Mutating a nanobody against the sulfur carrier ThiS

The target was the thiamine biosynthesis protein ThiS from a Thermoproteota archaeon: MRRQVRVRLEGEEVSVDASMRISELMRELGYHPEAHVPVVNGSPAPERMYLSDGDDVRFVRITVHHPGV

The starting binder was a nanobody of 124 residues: QVQLVESGGGSVQAGGSLRLSCAASGSTSSIKAMAWFRQAPGKGREGVAVISSGTNYADAVKGRFTISQDNAKNTLYLQMNSLKPEDTAMYYCAAGSLELLGGVVSNERLYQYWGQGTQVTVSS

Structure prediction before any mutation:
């Protein structure tokens, strides 16, 4: 039996396999890691992070600043 | 990889009924949520109905539309009764790998697989 965790993902409550890393979830949902950063409970999260019950997960677009401005 | 193919669209007079089907093939064991979306000309795509751990509907279709599925045939259905001209739209089948625990899903990013759509036209 696969253990599940309940997380809020972009405002929607979902059930996710407890063995899934944030990077796998990001890829599954079509968020590109060169364009988005995972934010868990308000803080940037490492790719290898596993999710926990009650986590609030968002994928935030990376903003690139032009040099010298 | 999952492929979705809708069928059952067409033209009908107001008050009529249609039944849409969506056949899923490929790696279908990974699917945990299925939904119908629709897009009328000049409008954004909106959620119509979702089936995952339960079912839910957009307010505009409650009591008239019923989502169901046949897991043995990997087929999703939308029974549409008491159709109105406002229901005229391209209807899309969508599938996702995450179990959804409530509500009508407005975020299309939760669905990784999409059909090409089937047209429903309801005339006065």
């Amino acid at each position: 039996m696969r253990r599940q965790v309940r997380v809020r993902l972009e405002g929607e409550e979902v059930s996710v396999d407890a063995s899934m890393r944030i990077s796998e979830l990001m890829r599954e949902l079509g968020y590109h890691p060169e364009a988005h950063v995972p934010v868990v409970n308000g803080s940037p999260a490492p790719e290898r992070m596993y999710l926990s019950d009650g986590d609030d997960v968002r994928f935030v677009r990376i903003t690139v600043h032009h040099p010298g401005v | 990889q999952v492929q979705l193919v809708e069928s059952g669209g067409g033209s009908v007079q107001a008050g009529g009924s249609l039944r849409l089907s969506c056949a899923a093939s490929g790696s279908t064991s990974s699917i945990k949520a299925m939904a119908w979306f629709r897009q009328a000309p000049g409008k954004g795509r909106e959620g119509v109905a979702v089936i995952s751990s339960g079912t839910n509907y957009a307010d505009a279709v409650k009591g008239r539309f019923t989502i169901s599925q046949d897991n043995a045939k990997n087929t999703l259905y939308l029974q549409m009764n008491s159709l109105k001209p406002e229901d005229t739209a391209m209807y899309y089948c969508a599938a996702g790998s995450l179990e959804l625990l409530g509500g009508v899903v407005s975020n299309e990013r939760l669905y990784q697989y999409w059909g090409q759509g089937t047209q429903v036209t309801v005339s006065s």

Residues are numbered sequentially along each chain, not by an antibody scheme. All structures and binding effects described here were computed, and none was measured.

The site combined a strand of the target, E12 to V16, and its neighbors Q4, R6 and L9 with a helix bearing L25, E28 and L29, followed by G30 and Y31 in a loop. The nanobody met it through CDR3, where binder residues 99 and 101 formed backbone hydrogen bonds with the strand. Each mutant was made from the best design so far, the incumbent, and compared with it.

The first mutant was L101→H/G102→S. Binder L101 had lain against target R6, E13, V14 and S15, while G102 only grazed E12 and E13. The predicted effect on binding was an improvement, and the mutant became the incumbent. H101 kept the backbone bond to E13 and added hydrogen bonds to R6 and S15, while S102 bonded to E12 and the E13 backbone. Polar side chains probably suited this exposed face of the strand, although the two contributions were not separated here.

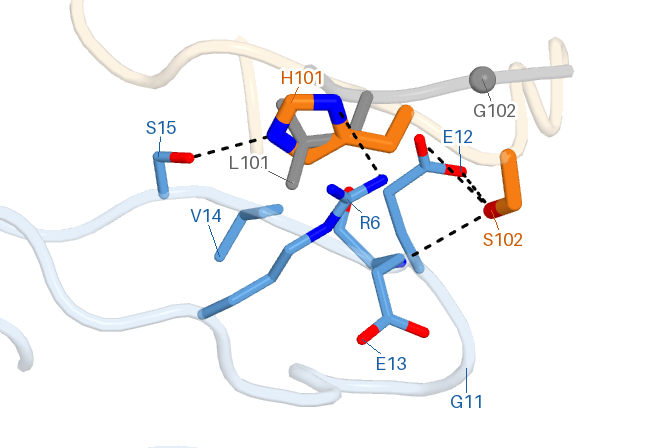
L101→H/G102→S beside target R6 and E12 to S15, with old side chains in gray, new ones in orange and target residues in blue. These views use one predicted model apiece and draw its polar contacts as dashes; the text counts only contacts that most of the models share.

S97→N replaced a CDR3 serine that hydrogen-bonded to E28 on the target helix. It rendered the binder less sticky in the model. Asparagine kept the bond, so the contacts did not explain the loss.

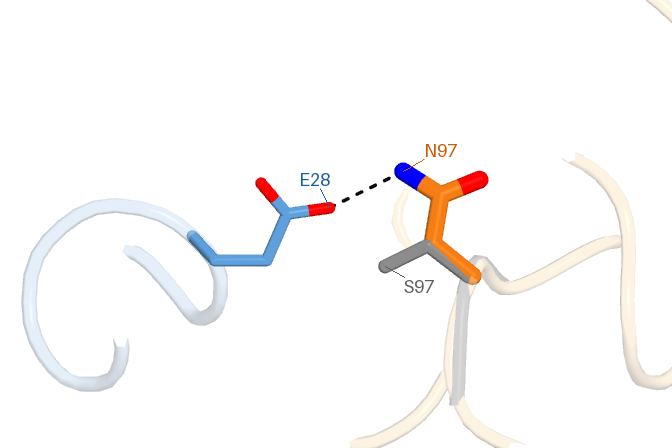
S97→N beside target E28.

S97→T/E99→T altered the same serine and the glutamate whose backbone paired with target S15. With these mutations, the binder was predicted to grip about the same, and the incumbent stayed. Both threonines preserved their predecessors' bonds, though binder H101 lost its bond to R6. The tie could have concealed opposing effects.

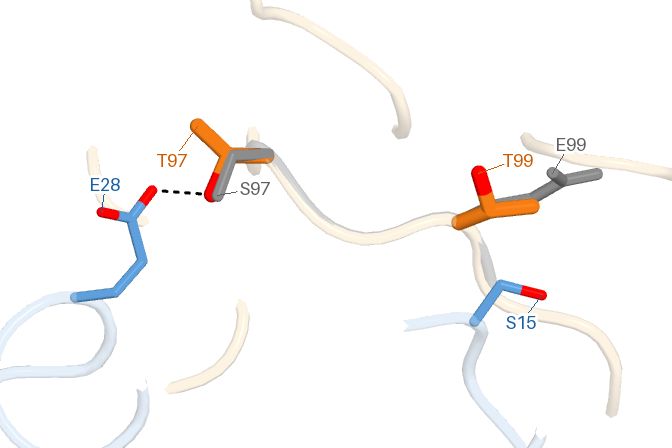
S97→T/E99→T with target S15 and E28.

E99→P/H101→F changed both residues that paired with the target backbone, at S15 and E13 respectively. Against the incumbent, it lowered predicted affinity sharply. The binder adopted another pose, with P99 on target L29 and F101 against E28, L29 and G30. Proline has no backbone NH to donate and phenylalanine has no polar side-chain atoms, so either might have undone the strand pairing.

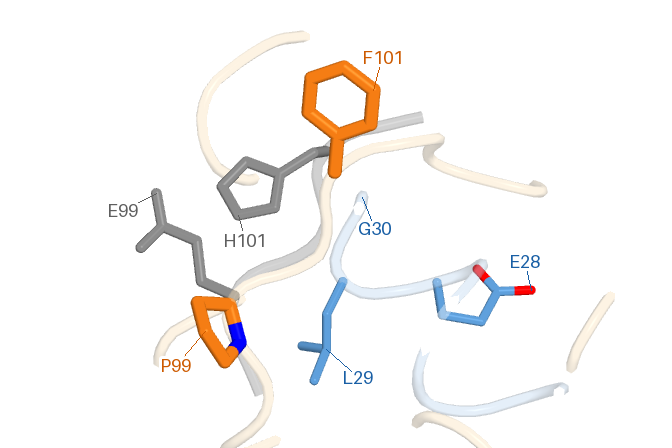
E99→P/H101→F near target E28, L29 and G30, with the old binder laid onto the new pose.

L100→Q exchanged a CDR3 leucine resting on target E12 and V14. The predicted result was no change in binding, and the mutation was not kept. Glutamine retained the E12 contact but left V14, suggesting that this patch of hydrophobic packing mattered little.

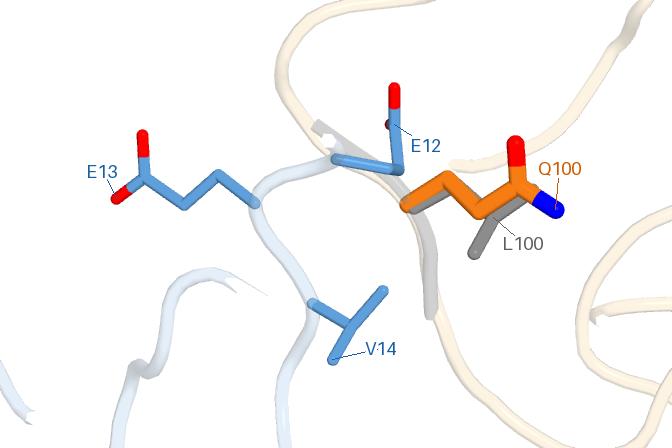
L100→Q beside target E12, E13 and V14.

K32→F/L110→Y paired a CDR1 lysine that had no steady target contact with a CDR3 leucine lying on target L9 and E12. The computed effect on binding was favorable, and both mutations were carried forward. F32 just brushed Q4, Y110 lay against E12, and binder R109 gained a bond to the L29 backbone, although H101 and S102 each lost a hydrogen bond. Tyrosine may have suited a spot where hydrophobic and acidic residues meet, but the gain belonged to the pair.

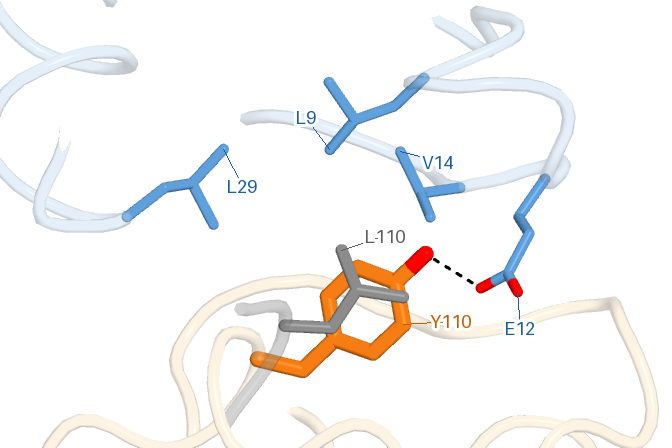
L110→Y among target L9, E12, V14 and L29.

L98→Y/R109→Y involved a leucine tucked against target V14 and L25 and the arginine that bonded to the L29 backbone and rested on Y31. The mutations made the binder far less sticky in the prediction. No reliable pose emerged, leaving crowding at 98 and loss of the arginine's bond as untested explanations.

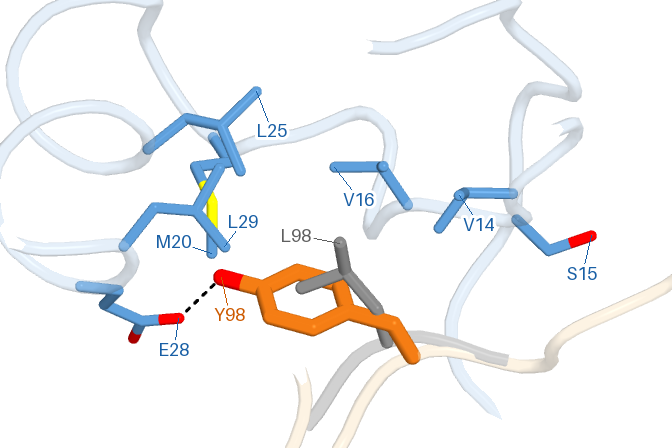
L98→Y with target V14, L25, E28 and L29.

Y110→F removed only the hydroxyl from the tyrosine lying on target E12. The modelled binder gripped the target worse. Phenylalanine touched more residues, adding L9, V14 and L29, yet this did not compensate. The hydroxyl therefore appeared useful, plausibly as a partner for the nearby carboxylate.

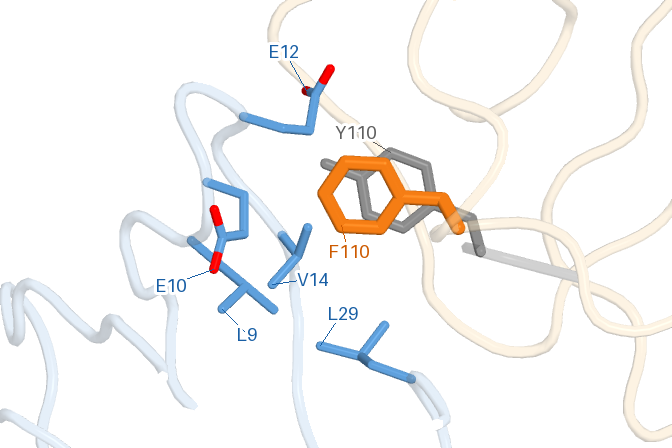
Y110→F among target L9, E12, V14 and L29.

E99→K/Q112→W changed the glutamate paired with target S15 and a CDR3 glutamine that lay on E28 and bonded to its backbone. Relative to the incumbent, predicted affinity fell. K99 maintained the pairing, while W112 spread over E28, L29 and G30 without the hydrogen bond. That missing bond may have been the cost, though the lysine could also have contributed.

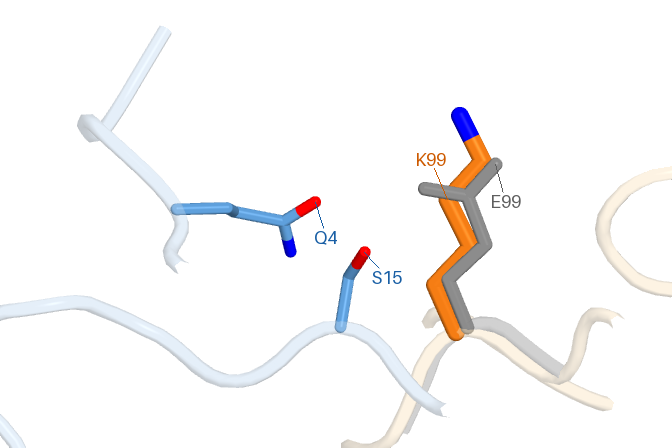
E99→K beside target Q4 and S15.

H101→T shortened the side chain that covered target R6 and E13 to S15 and hydrogen-bonded to S15. Binding was predicted to be much worse. The complex had no dependable pose, and a small branched residue presumably could not cover the strand as the ring had.

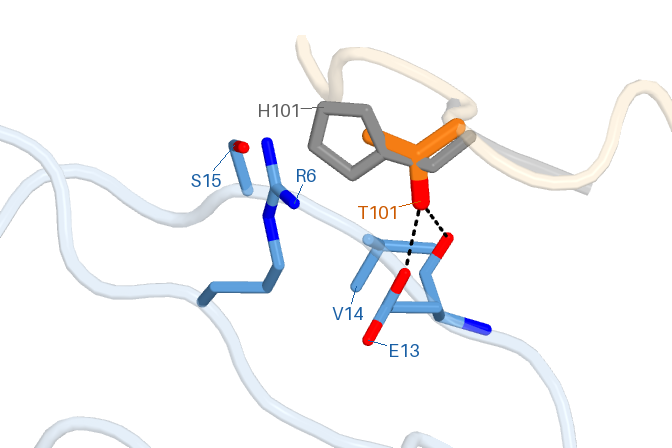
H101→T with target R6, E13, V14 and S15.

S102→G restored the original glycine where serine by now only skimmed target E12 and E13. The predicted effect on binding was neutral, so serine stayed. Glycine bonded to E12 through its backbone. The serine side chain seemed dispensable, pointing to H101 as the source of the first mutant's gain, albeit in a different background.

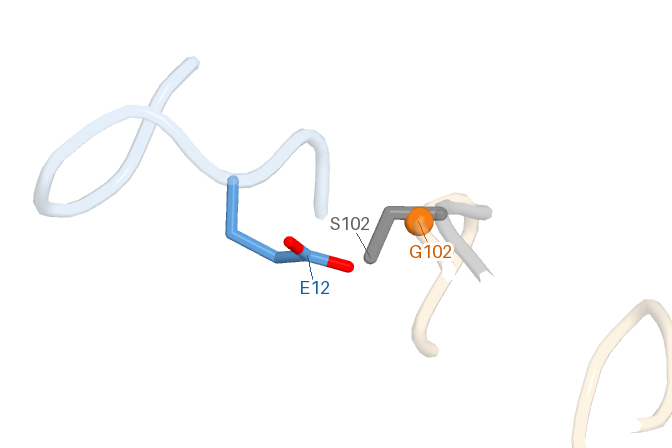
S102→G beside target E12.

S97→A/Y110→W took the hydroxyls from the residues facing target E28 and E12. It left the binder far less sticky in the model. A97 scarcely reached E28, and binder Q112 lost its bond there too, while W110 contacted L9, E12 and L29. Extra hydrophobic surface apparently could not replace the polar contacts, though neither mutation was tested alone.

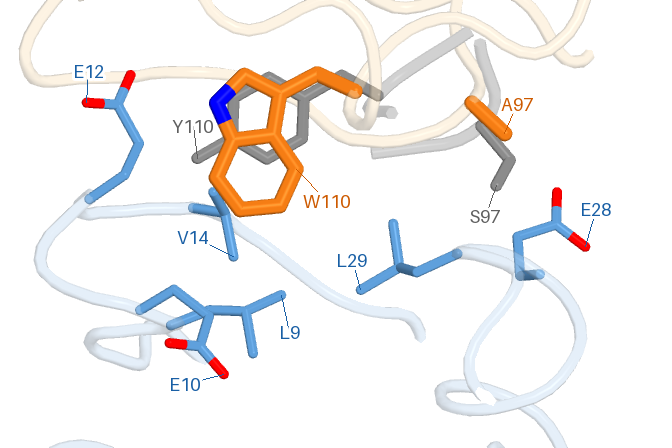
S97→A/Y110→W with target L9, E12, E28 and L29.

H101→G deleted the side chain lying across target R6 and E13 to S15. The binder was expected to grip far worse. Glycine kept the backbone bond to E13 but lost the packing and the S15 bond, suggesting that backbone pairing alone was insufficient.

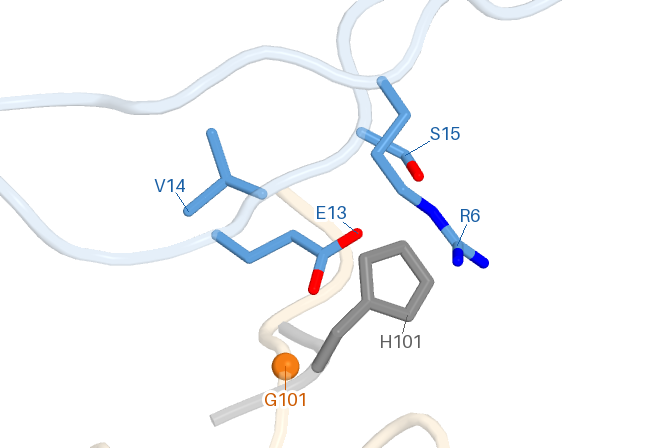
H101→G with target R6, E13, V14 and S15.

E99→P/H101→F was then applied to the incumbent carrying F32 and Y110, where the two positions still paired with target S15 and E13. From this baseline, it greatly lowered computed affinity. This time no credible pose was found, consistent again with a dependence on the strand contacts.

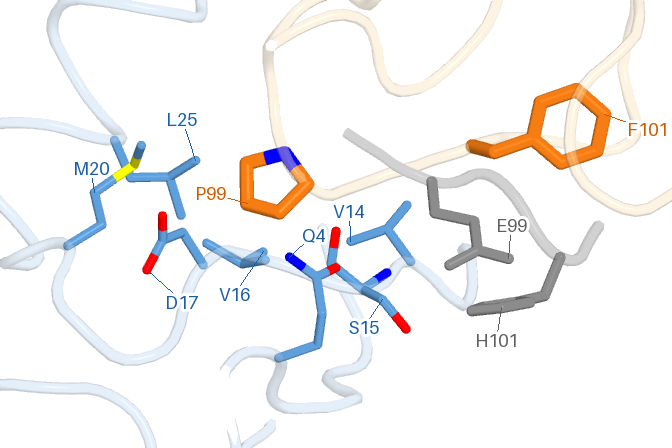
E99→P/H101→F near target Q4 and V14 to D17, with the mutant laid onto the earlier design's pose.

F32→L/L98→W changed the CDR1 residue brushing target Q4 and the leucine on V14 and L25. The predicted outcome was much weaker binding. L32 made no steady contact, and W98 extended onto E28 and L29, while binder S97 and Q112 both lost their bonds to E28. The bulky indole may have pushed the loop off its anchors on the helix.

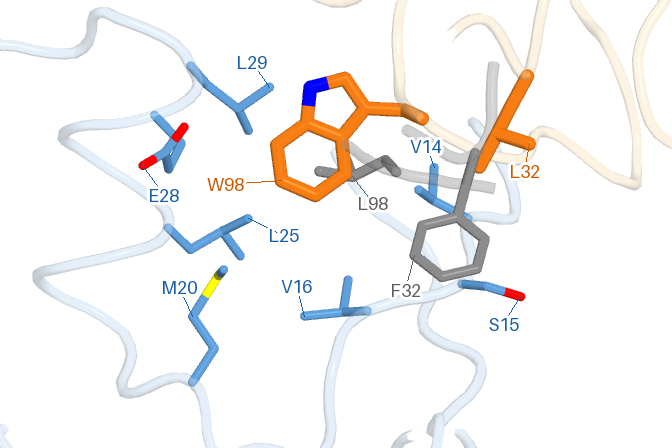
F32→L/L98→W with target V14, L25, E28 and L29.

E99→T, now alone, replaced the glutamate whose only steady contact was the backbone bond with target S15. The predicted effect on binding was a gain, and this mutant became the incumbent. Threonine kept that bond, packed against S15 and hydrogen-bonded to Q4. Its short, branched side chain favors strand geometry and probably placed the hydroxyl well. The earlier tie may have reflected the accompanying S97→T or the different background.

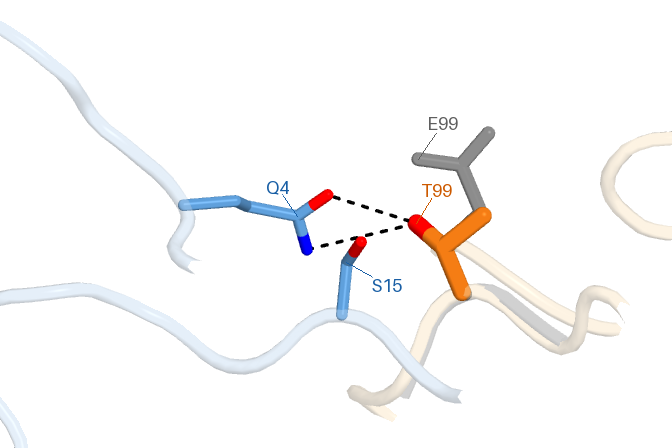
E99→T beside target Q4 and S15.

T99→Q/H101→E replaced the threonine engaging target Q4 and S15 and the histidine spanning R6 and E13 to S15. It rendered the modelled binder far less sticky. Q99 kept only the backbone bond, whereas E101 retained the histidine's contacts and added a salt bridge to R6. Burying a charge near the acidic E13 may have been costly, as may losing the threonine's contacts.

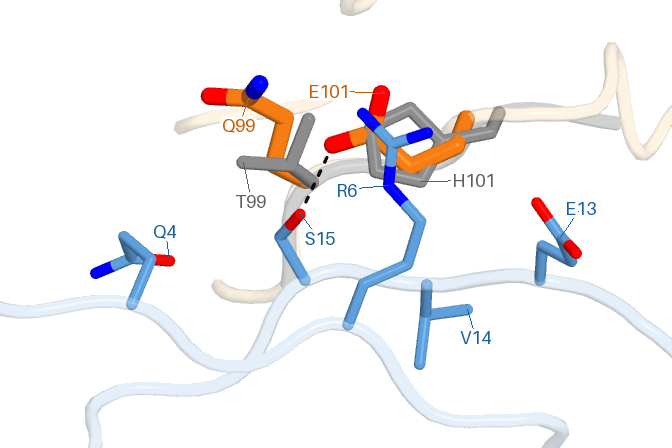
T99→Q/H101→E with target Q4, R6, E13, V14 and S15.

F32→W/T99→S altered two residues near target Q4, which the first grazed and the second hydrogen-bonded. With these mutations, the predicted grip was much poorer. No trustworthy pose remained, so the larger ring and the missing methyl group could not be told apart as causes.

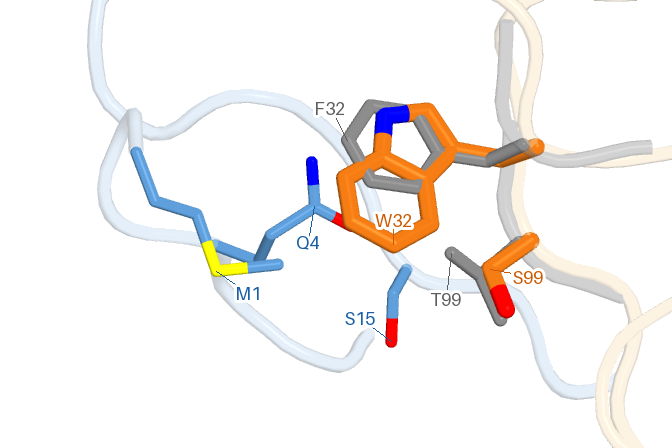
F32→W/T99→S near target M1, Q4 and S15.

H101→Y put a larger ring where histidine lay on target R6, E13 and V14 and bonded to S15. Compared with the incumbent, it lowered predicted affinity steeply. Tyrosine reproduced the packing and hydrogen bonds, so the contacts offered no explanation; histidine's particular size and polarity may have mattered.

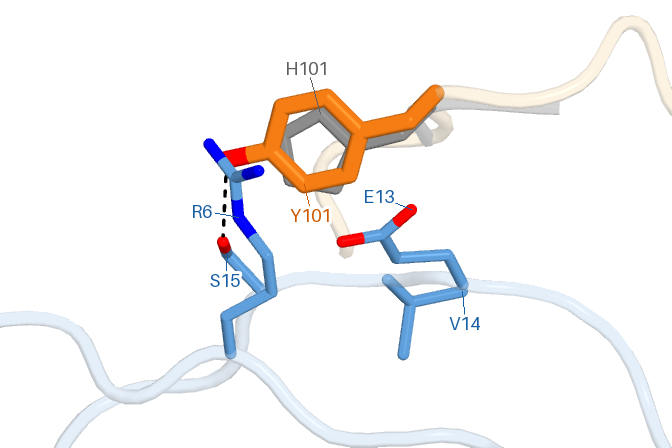
H101→Y with target R6, E13, V14 and S15.

The best design carried K32→F/E99→T/L101→H/G102→S/L110→Y. It had a confidently modelled interface and was predicted to bind far better than the starting nanobody.

Its sequence was: QVQLVESGGGSVQAGGSLRLSCAASGSTSSIFAMAWFRQAPGKGREGVAVISSGTNYADAVKGRFTISQDNAKNTLYLQMNSLKPEDTAMYYCAAGSLTLHSGVVSNERYYQYWGQGTQVTVSS

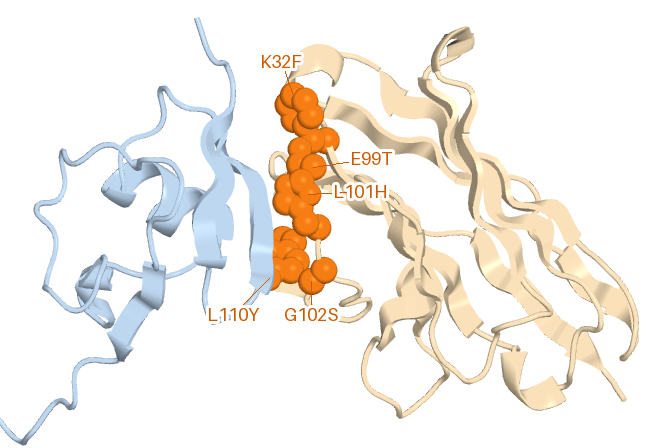
The final complex, with the target in pale blue, the binder in pale orange and the side chains that differ from the start as orange spheres.

The predictions favored a CDR3 paired with the target strand and anchored by polar contacts on the helix. Along the strand, they preferred threonine at binder position 99, reaching Q4 and S15, and histidine at 101, covering R6 and E13 to S15. Tyrosine was favored at 110, where its hydrogen bond to target E12 appeared in the final model. At the helix, the best design kept a small hydroxyl at 97 and glutamine at 112 for E28, and arginine at 109 for the L29 and G30 backbone, with leucine at 98 on nearby V14. Positions 100 and 102 tolerated the changes tried, while the role of F32 remained unclear.

The predictions argued against replacing H101 or removing the hydroxyl of Y110 and, from paired mutations only, against proline at 99 and large aromatics at 98 or 112. Broader hydrophobic contact repeatedly accompanied weaker predicted binding, so modest side chains with well-placed hydrogen bonds appeared to suit this target best.